# Shaping a nanobody interface against YbeY

The target was YbeY from Actinomycetota, an endoribonuclease involved in ribosomal RNA processing. The site spanned strands bearing acidic and hydrophobic side chains, an acidic loop and the end of a helix.

Target sequence: MIDVEVDNRSGVAVDAAAAVALARRVLAEEGIEQAELGIAFVGPDEIRALKAEHLGVDEATDVLSFPIDGRDELPEGVPRALGDVVVCPQVVGDEWRWPLVHGLLHLLGYGHGREMESRERALLGMTA

Starting nanobody sequence: EVQLVESGGRLVRTGGSLRLSCAASGRGFSILRVGWFRQAPGKEREVVAAIYTIVGRTWHADFVKGRFTISRDNAKNTVYLQMNSLKPEDTAVYYCAARTYDLRMEIKLEYWGQGTQVTVSS

Modelled complex:
Amino acid sequence: MIDVEVDNRSGVAVDAAAAVALARRVLAEEGIEQAELGIAFVGPDEIRALKAEHLGVDEATDVLSFPIDGRDELPEGVPRALGDVVVCPQVVGDEWRWPLVHGLLHLLGYGHGREMESRERALLGMTA
Amino acid sequence: EVQLVESGGRLVRTGGSLRLSCAASGRGFSILRVGWFRQAPGKEREVVAAIYTIVGRTWHADFVKGRFTISRDNAKNTVYLQMNSLKPEDTAVYYCAARTYDLRMEIKLEYWGQGTQVTVSS
């Protein structure tokens, strides 16, 4: 079972249901059958603060990912927590799907590069 | 590096309440998940509840739902487990554990406390 929690702290409207549906589809296409994750929509000041605290860079960004379990082996009885994706709608604008897919792939262990870019195009092509 | 110190475990009567504390020293915002686990004598360790610090969401095992509540005080780098309606089967050593992630080095580490004993008498 895929459990996706969305928290919108950005002060602007977001389509949370569409974000959940996209996340579920990405995880299904990536072979994840049971996991939990969070998606937070936050304002520019909050995402800047998160980036500064966790990466030491004081700048706004469109998306941050905080992977936890990924595809790692887990002790028995521990629920798989993929982690959290943080998106700033004010930076992203109407094209929020790209940063969200990008962030989800980071939770799953993809690094920057051709493989990730190929997966992004495939997954976003399926939703278009 | 993260150090975790549990406190608050003691003997309580069935139906009673108790609050456990897990104090973290080190980098509080580098901690992505704090979980409470328990282990009764002769049993395997099991997860009780968890709090995920970036989004602020919580999770509770079904066997404690409605009775236990995990929470966090960011200012004190402390995570709590409020335990209500205690039963003898809740008797165990309770541990907190922190999952960390260094985004720059992409290293995941897990830190455990030493445990605090909770005993629920009939």

All structures and outcomes here were computed, and none was measured in a laboratory. Numbering is sequential along each chain and follows no antibody scheme.

## CDR1 and CDR2 against the strands

The L32→M variant showed about the same predicted binding as the start. In CDR1, leucine had rested against the target's F66 and I68, whereas methionine found no steady partner. The binder's neighboring I31 picked up target H54 and F66, perhaps offsetting the loss. The start remained the running best.

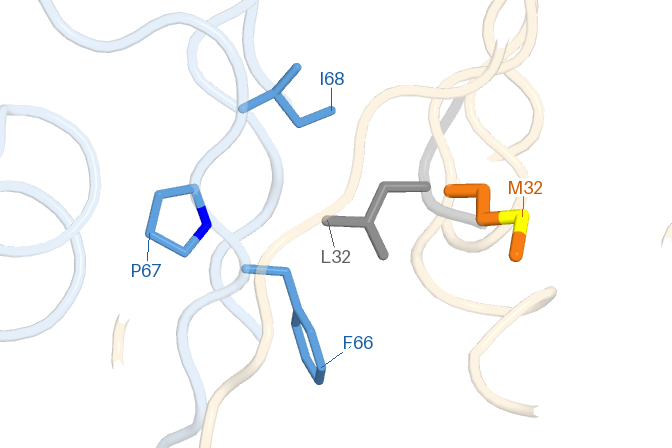
L32→M beside target F66, P67 and I68, with the old side chain gray, the new one orange and target residues blue. These views use one predicted model apiece and draw its polar contacts as dashes; some don't hold up in repeat predictions, and the text doesn't count them.

The change R57→N was made in CDR2, and predicted binding declined. Arginine had formed salt bridges with the target's E36 and D84, hydrogen-bonded to its G83 backbone and lain against its E5, L37 and G38. The variant could not be placed reliably and was dropped. Short, neutral asparagine probably could not span the two acids.

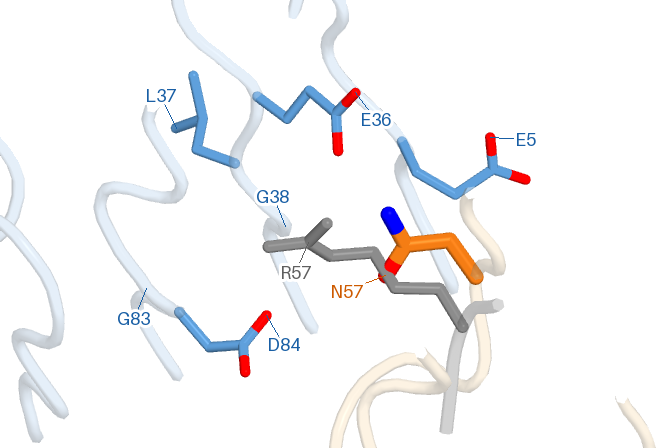
R57→N near target E5, E36, G83 and D84.

With F29→K + I54→L + V55→Q, predicted engagement with the target faded. Binder F29 had lacked a steady contact, but I54 had touched target H54 and F66 and made a backbone hydrogen bond to target R9, while binder V55 had met target D84. No dependable pose emerged, so no single change could be blamed, and none was kept.

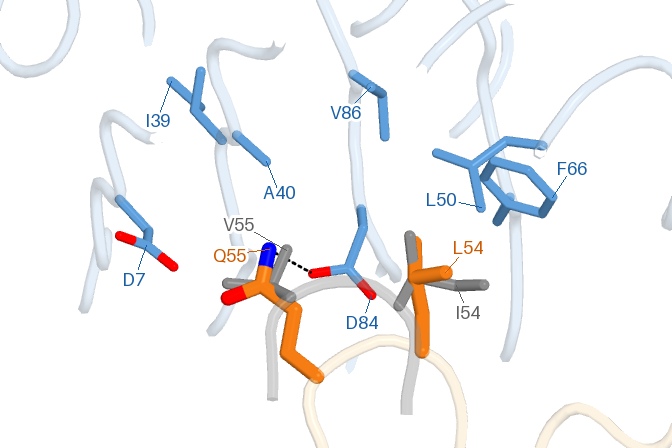
I54→L + V55→Q among target I39, A40, F66 and D84.

## CDR3 at the acidic loop, and the CDR2 turn

Predicted affinity after Y101→V + K108→R improved. In CDR3, valine gave up tyrosine's contact with target P67. Lysine had bonded to the target's I68 and D69 backbone and paired with its D72, whereas arginine only grazed its P67 and I68. The pose shifted, bringing binder V47 onto target P79 and binder V55 onto target F66. These contacts did not readily explain the gain, and neither change was isolated. Both entered the running best.

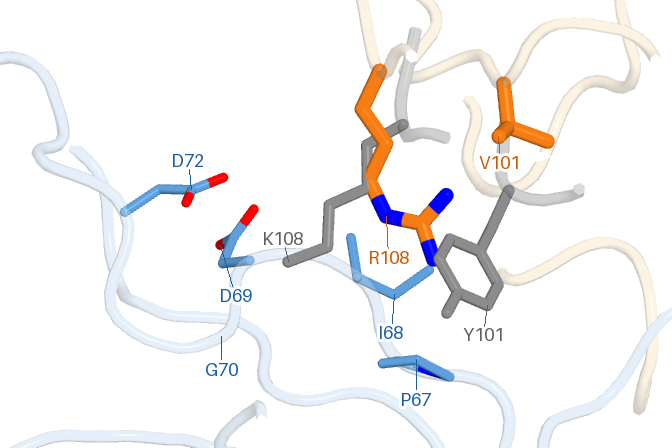
Y101→V + K108→R beside target P67, I68, D69 and D72.

The G56→P variant showed far better predicted binding and became the running best. Glycine had made no steady contact, and proline merely brushed target D7. The pose moved again: binder S30 hydrogen-bonded to target H54, binder L32 and R33 regained target F66 and I68 respectively, and binder E44 no longer lay near the like-charged target E76. Proline restricts the backbone, so it may have held CDR2 in a shape that suited the site.

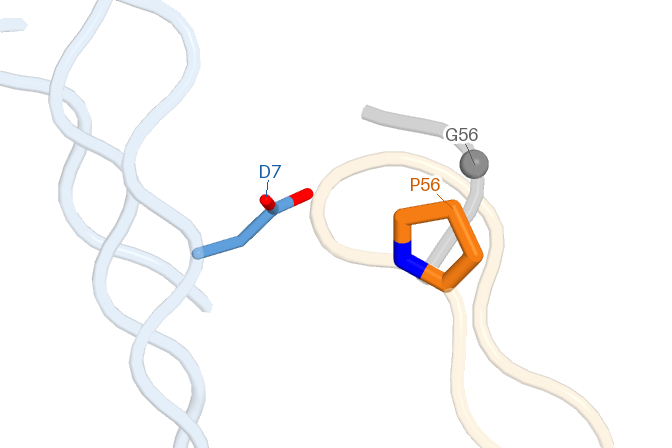
Binder G56→P near target D7.

## Around the target's acidic side chains

The binder received R33→Y, and the predicted outcome was a steep decline. Tyrosine preserved this CDR1 position's contact with target I68 but lost the salt bridge to target D69. Binder R99 also switched from the target's D72 to its D69 and lost a backbone hydrogen bond. Packing alone apparently could not replace a positive charge beside this loop, so R33 stayed.

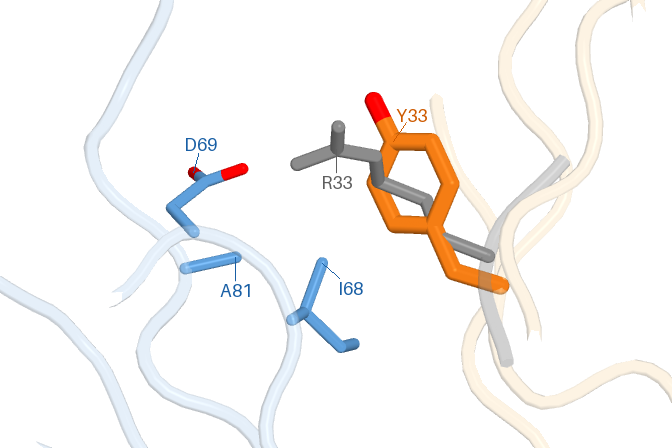
R33→Y beside target I68, D69 and A81.

The R57→K variant's modelled engagement fell sharply. In the running best, arginine still bridged target E36 and D84, but with lysine there was no trustworthy pose. Since the charge was preserved, the likely difference lay in arginine's reach and its broad, flat tip, which can donate hydrogen bonds in several directions. Arginine was retained.

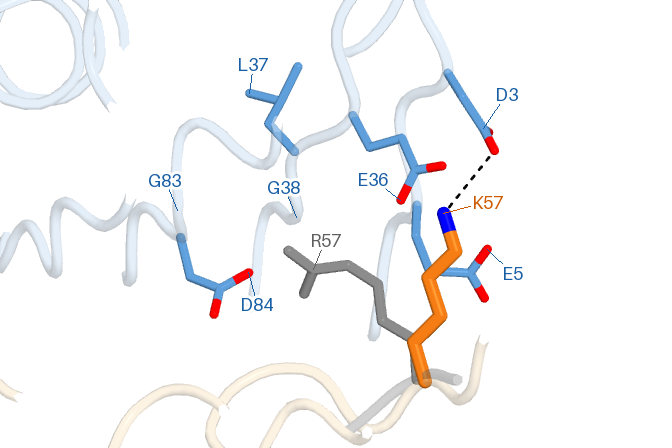
R57→K near target E5, E36, L37 and D84.

Computed affinity after R57→T + R99→H was reduced. Threonine lost the salt bridges to target E36 and D84. In CDR3, histidine lost arginine's packing and backbone hydrogen bond at target I68, along with its salt bridge to target D72. Neither replacement held a steady contact, so both may have contributed, and the pair was set aside.

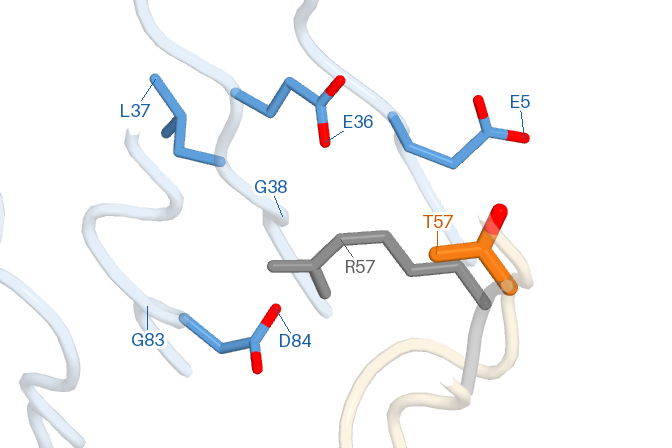
R57→T near target E5, E36, G38 and D84.

The Y52→R + I54→H variant showed far poorer predicted binding and was discarded. Binder Y52 had covered the target's I68 and A81, while binder I54 had nestled against the target's H54, F66 and D84. The variant's placement was too uncertain to read contacts from. More polar side chains plausibly suited this largely hydrophobic patch poorly, though their separate effects were unknown.

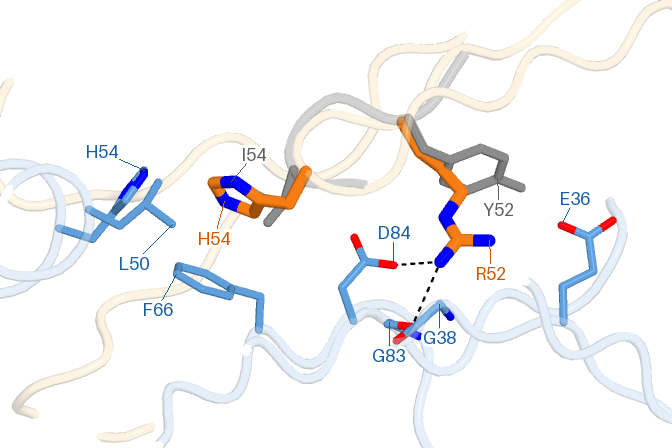
Binder Y52→R + I54→H among target E36, H54, F66 and D84.

The change R99→G was made alone, and predicted binding dropped steeply. Without a side chain, the position lost its hold on target I68 and D72. Binder M105 also came away from target H54, L55 and F66, suggesting that arginine helped position the rest of CDR3. The running best stood.

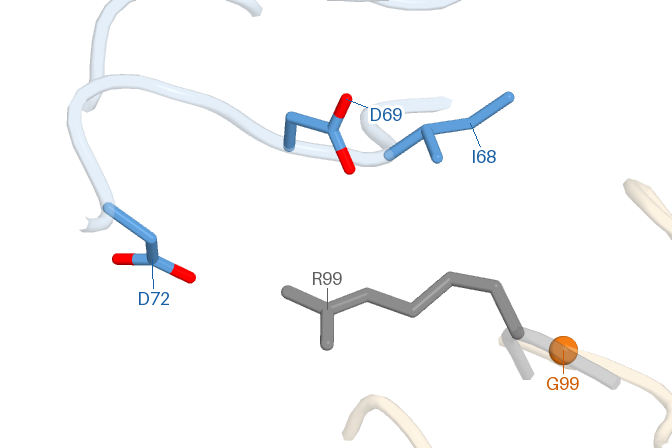
R99→G beside target I68, D69 and D72.

The R99→K variant's engagement was predicted to weaken. Lysine still leaned on target I68 but lacked the hydrogen bond to its backbone, and it paired with target D69 instead of D72. Binder M105 lost the same contacts as with glycine. Keeping length and charge seemed to soften the loss without fully replacing arginine, which stayed.

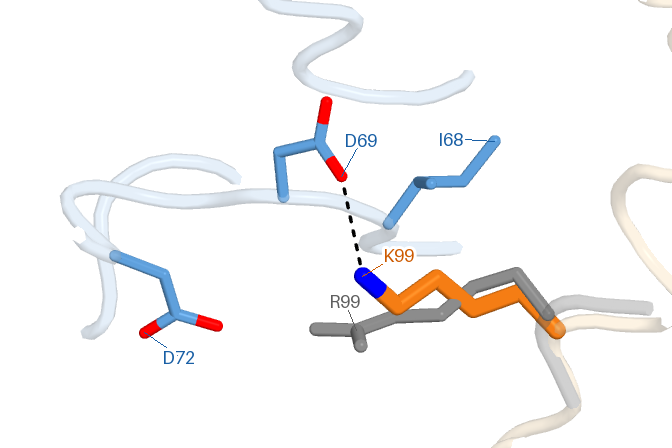
R99→K beside target I68, D69 and D72.

Expected affinity after R57→Y was greatly reduced, and the change was rejected. Tyrosine offered bulk but could not reproduce the salt bridges to target E36 and D84, and no reliable pose was found. Together with the other replacements here, this suggested that the site needed both arginine's charge and its shape.

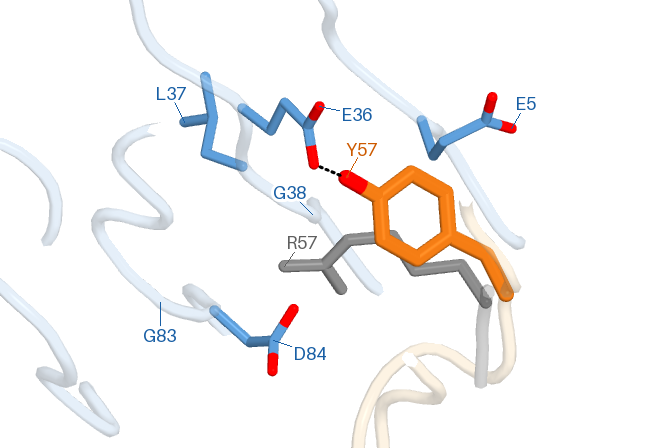
R57→Y near target E5, E36, G83 and D84.

## CDR3 and CDR1 across the helix end and central patch

The L103→M variant showed better predicted binding and became the running best. In CDR3, leucine had only skimmed the target's H54, L55 and G56, whereas methionine settled against its L55. Binder R99 also gained a salt bridge to target D69. The longer, unbranched side chain probably reached the helix end more easily.

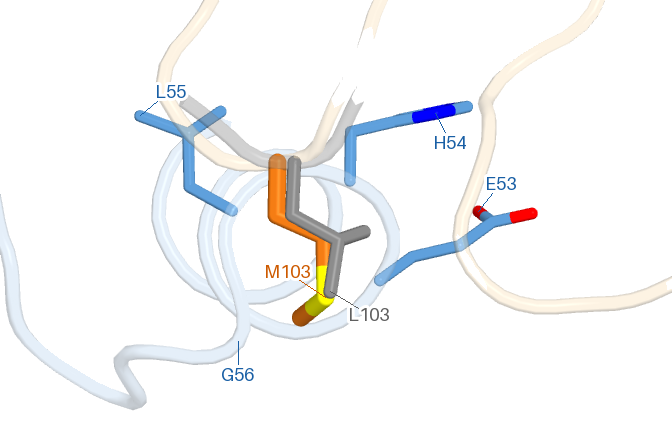
L103→M beside target E53, H54, L55 and G56.

The binder received L32→D + R57→K + R108→K, and the predicted outcome was a large decline. Binder L32 had contacted target F66 and I68, and binder R57 had bridged target E36 and D84. Binder R108 had by now settled against the target's P67, bonding to its I68 and D69 backbone and pairing with its D72. The variant had no credible pose and was dropped. R57→K had been very damaging alone, so little could be inferred about the other changes.

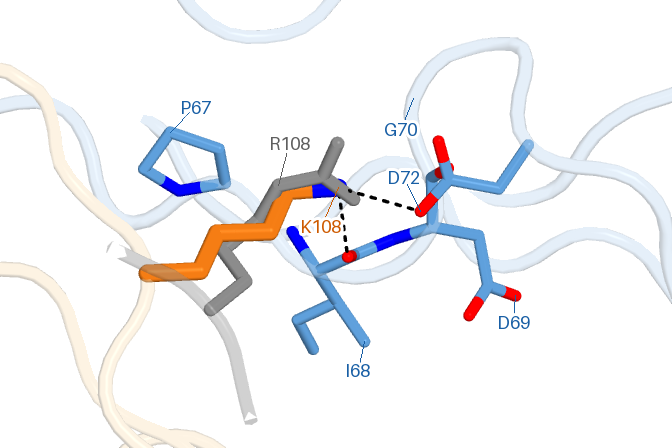
R108→K beside target P67, I68, D69 and D72.

With G28→T + V101→Y + L109→S, predicted engagement intensified, and all three changes were kept. Binder positions 28 and 109 had no steady contact before or after, and tyrosine lay against target P67, as valine had by this stage. Elsewhere, binder F29 gained target E53 and H54, binder S30 and I54 left that histidine, and binder V55 reached target E5. A rearranged CDR1 may have helped, but no single change could be credited.

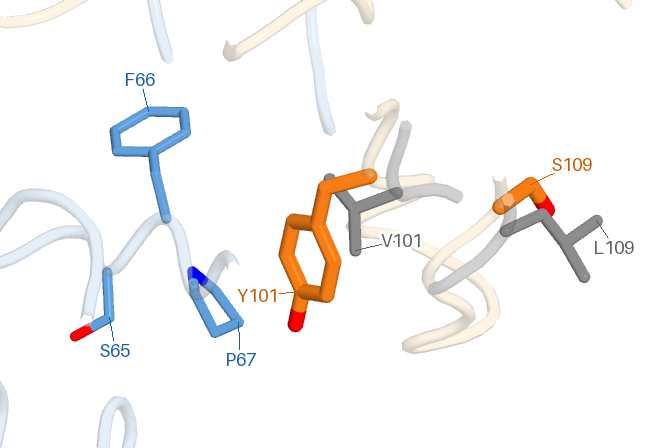
V101→Y + L109→S with target S65, F66 and P67.

## The whole interface

The best design overall carried G28→T + G56→P + L103→M + K108→R + L109→S, with position 101 back at tyrosine. Its interface was modelled with confidence, and its predicted binding was far better than the start's.

Final sequence: EVQLVESGGRLVRTGGSLRLSCAASGRTFSILRVGWFRQAPGKEREVVAAIYTIVPRTWHADFVKGRFTISRDNAKNTVYLQMNSLKPEDTAVYYCAARTYDMRMEIRSEYWGQGTQVTVSS

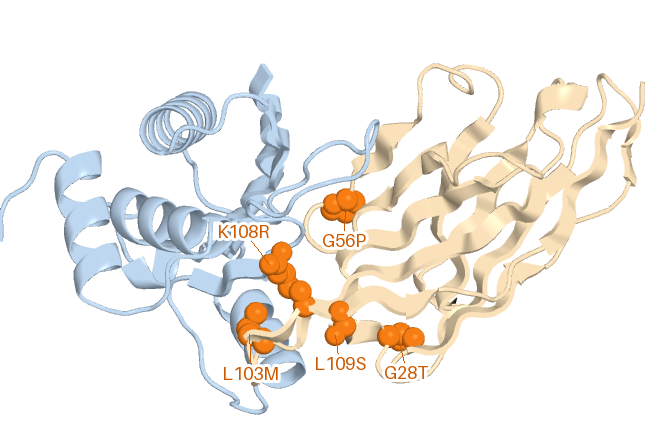
The final complex, with the target pale blue, the binder pale orange and side chains that differ from the start as orange spheres.

The predictions favored arginines facing the target's acids: binder R57 at target E36 and D84, binder R33 at target D69 and, on less direct evidence, binder R108 at target D72. Arginine was also preferred at binder position 99, although it was not among the final model's steady contacts.

Between these charges, the favored binder laid hydrophobic L32, Y52, I54 and Y101 over the target's F66, P67 and I68, with its V55 against the strands. Proline at binder position 56 gave the largest predicted gain, and flexible methionine at 103 suited the helix end. The predictions argued against replacing binder R33, R57 or R99, even with lysine at the latter two, and against making positions 52 and 54 more polar together.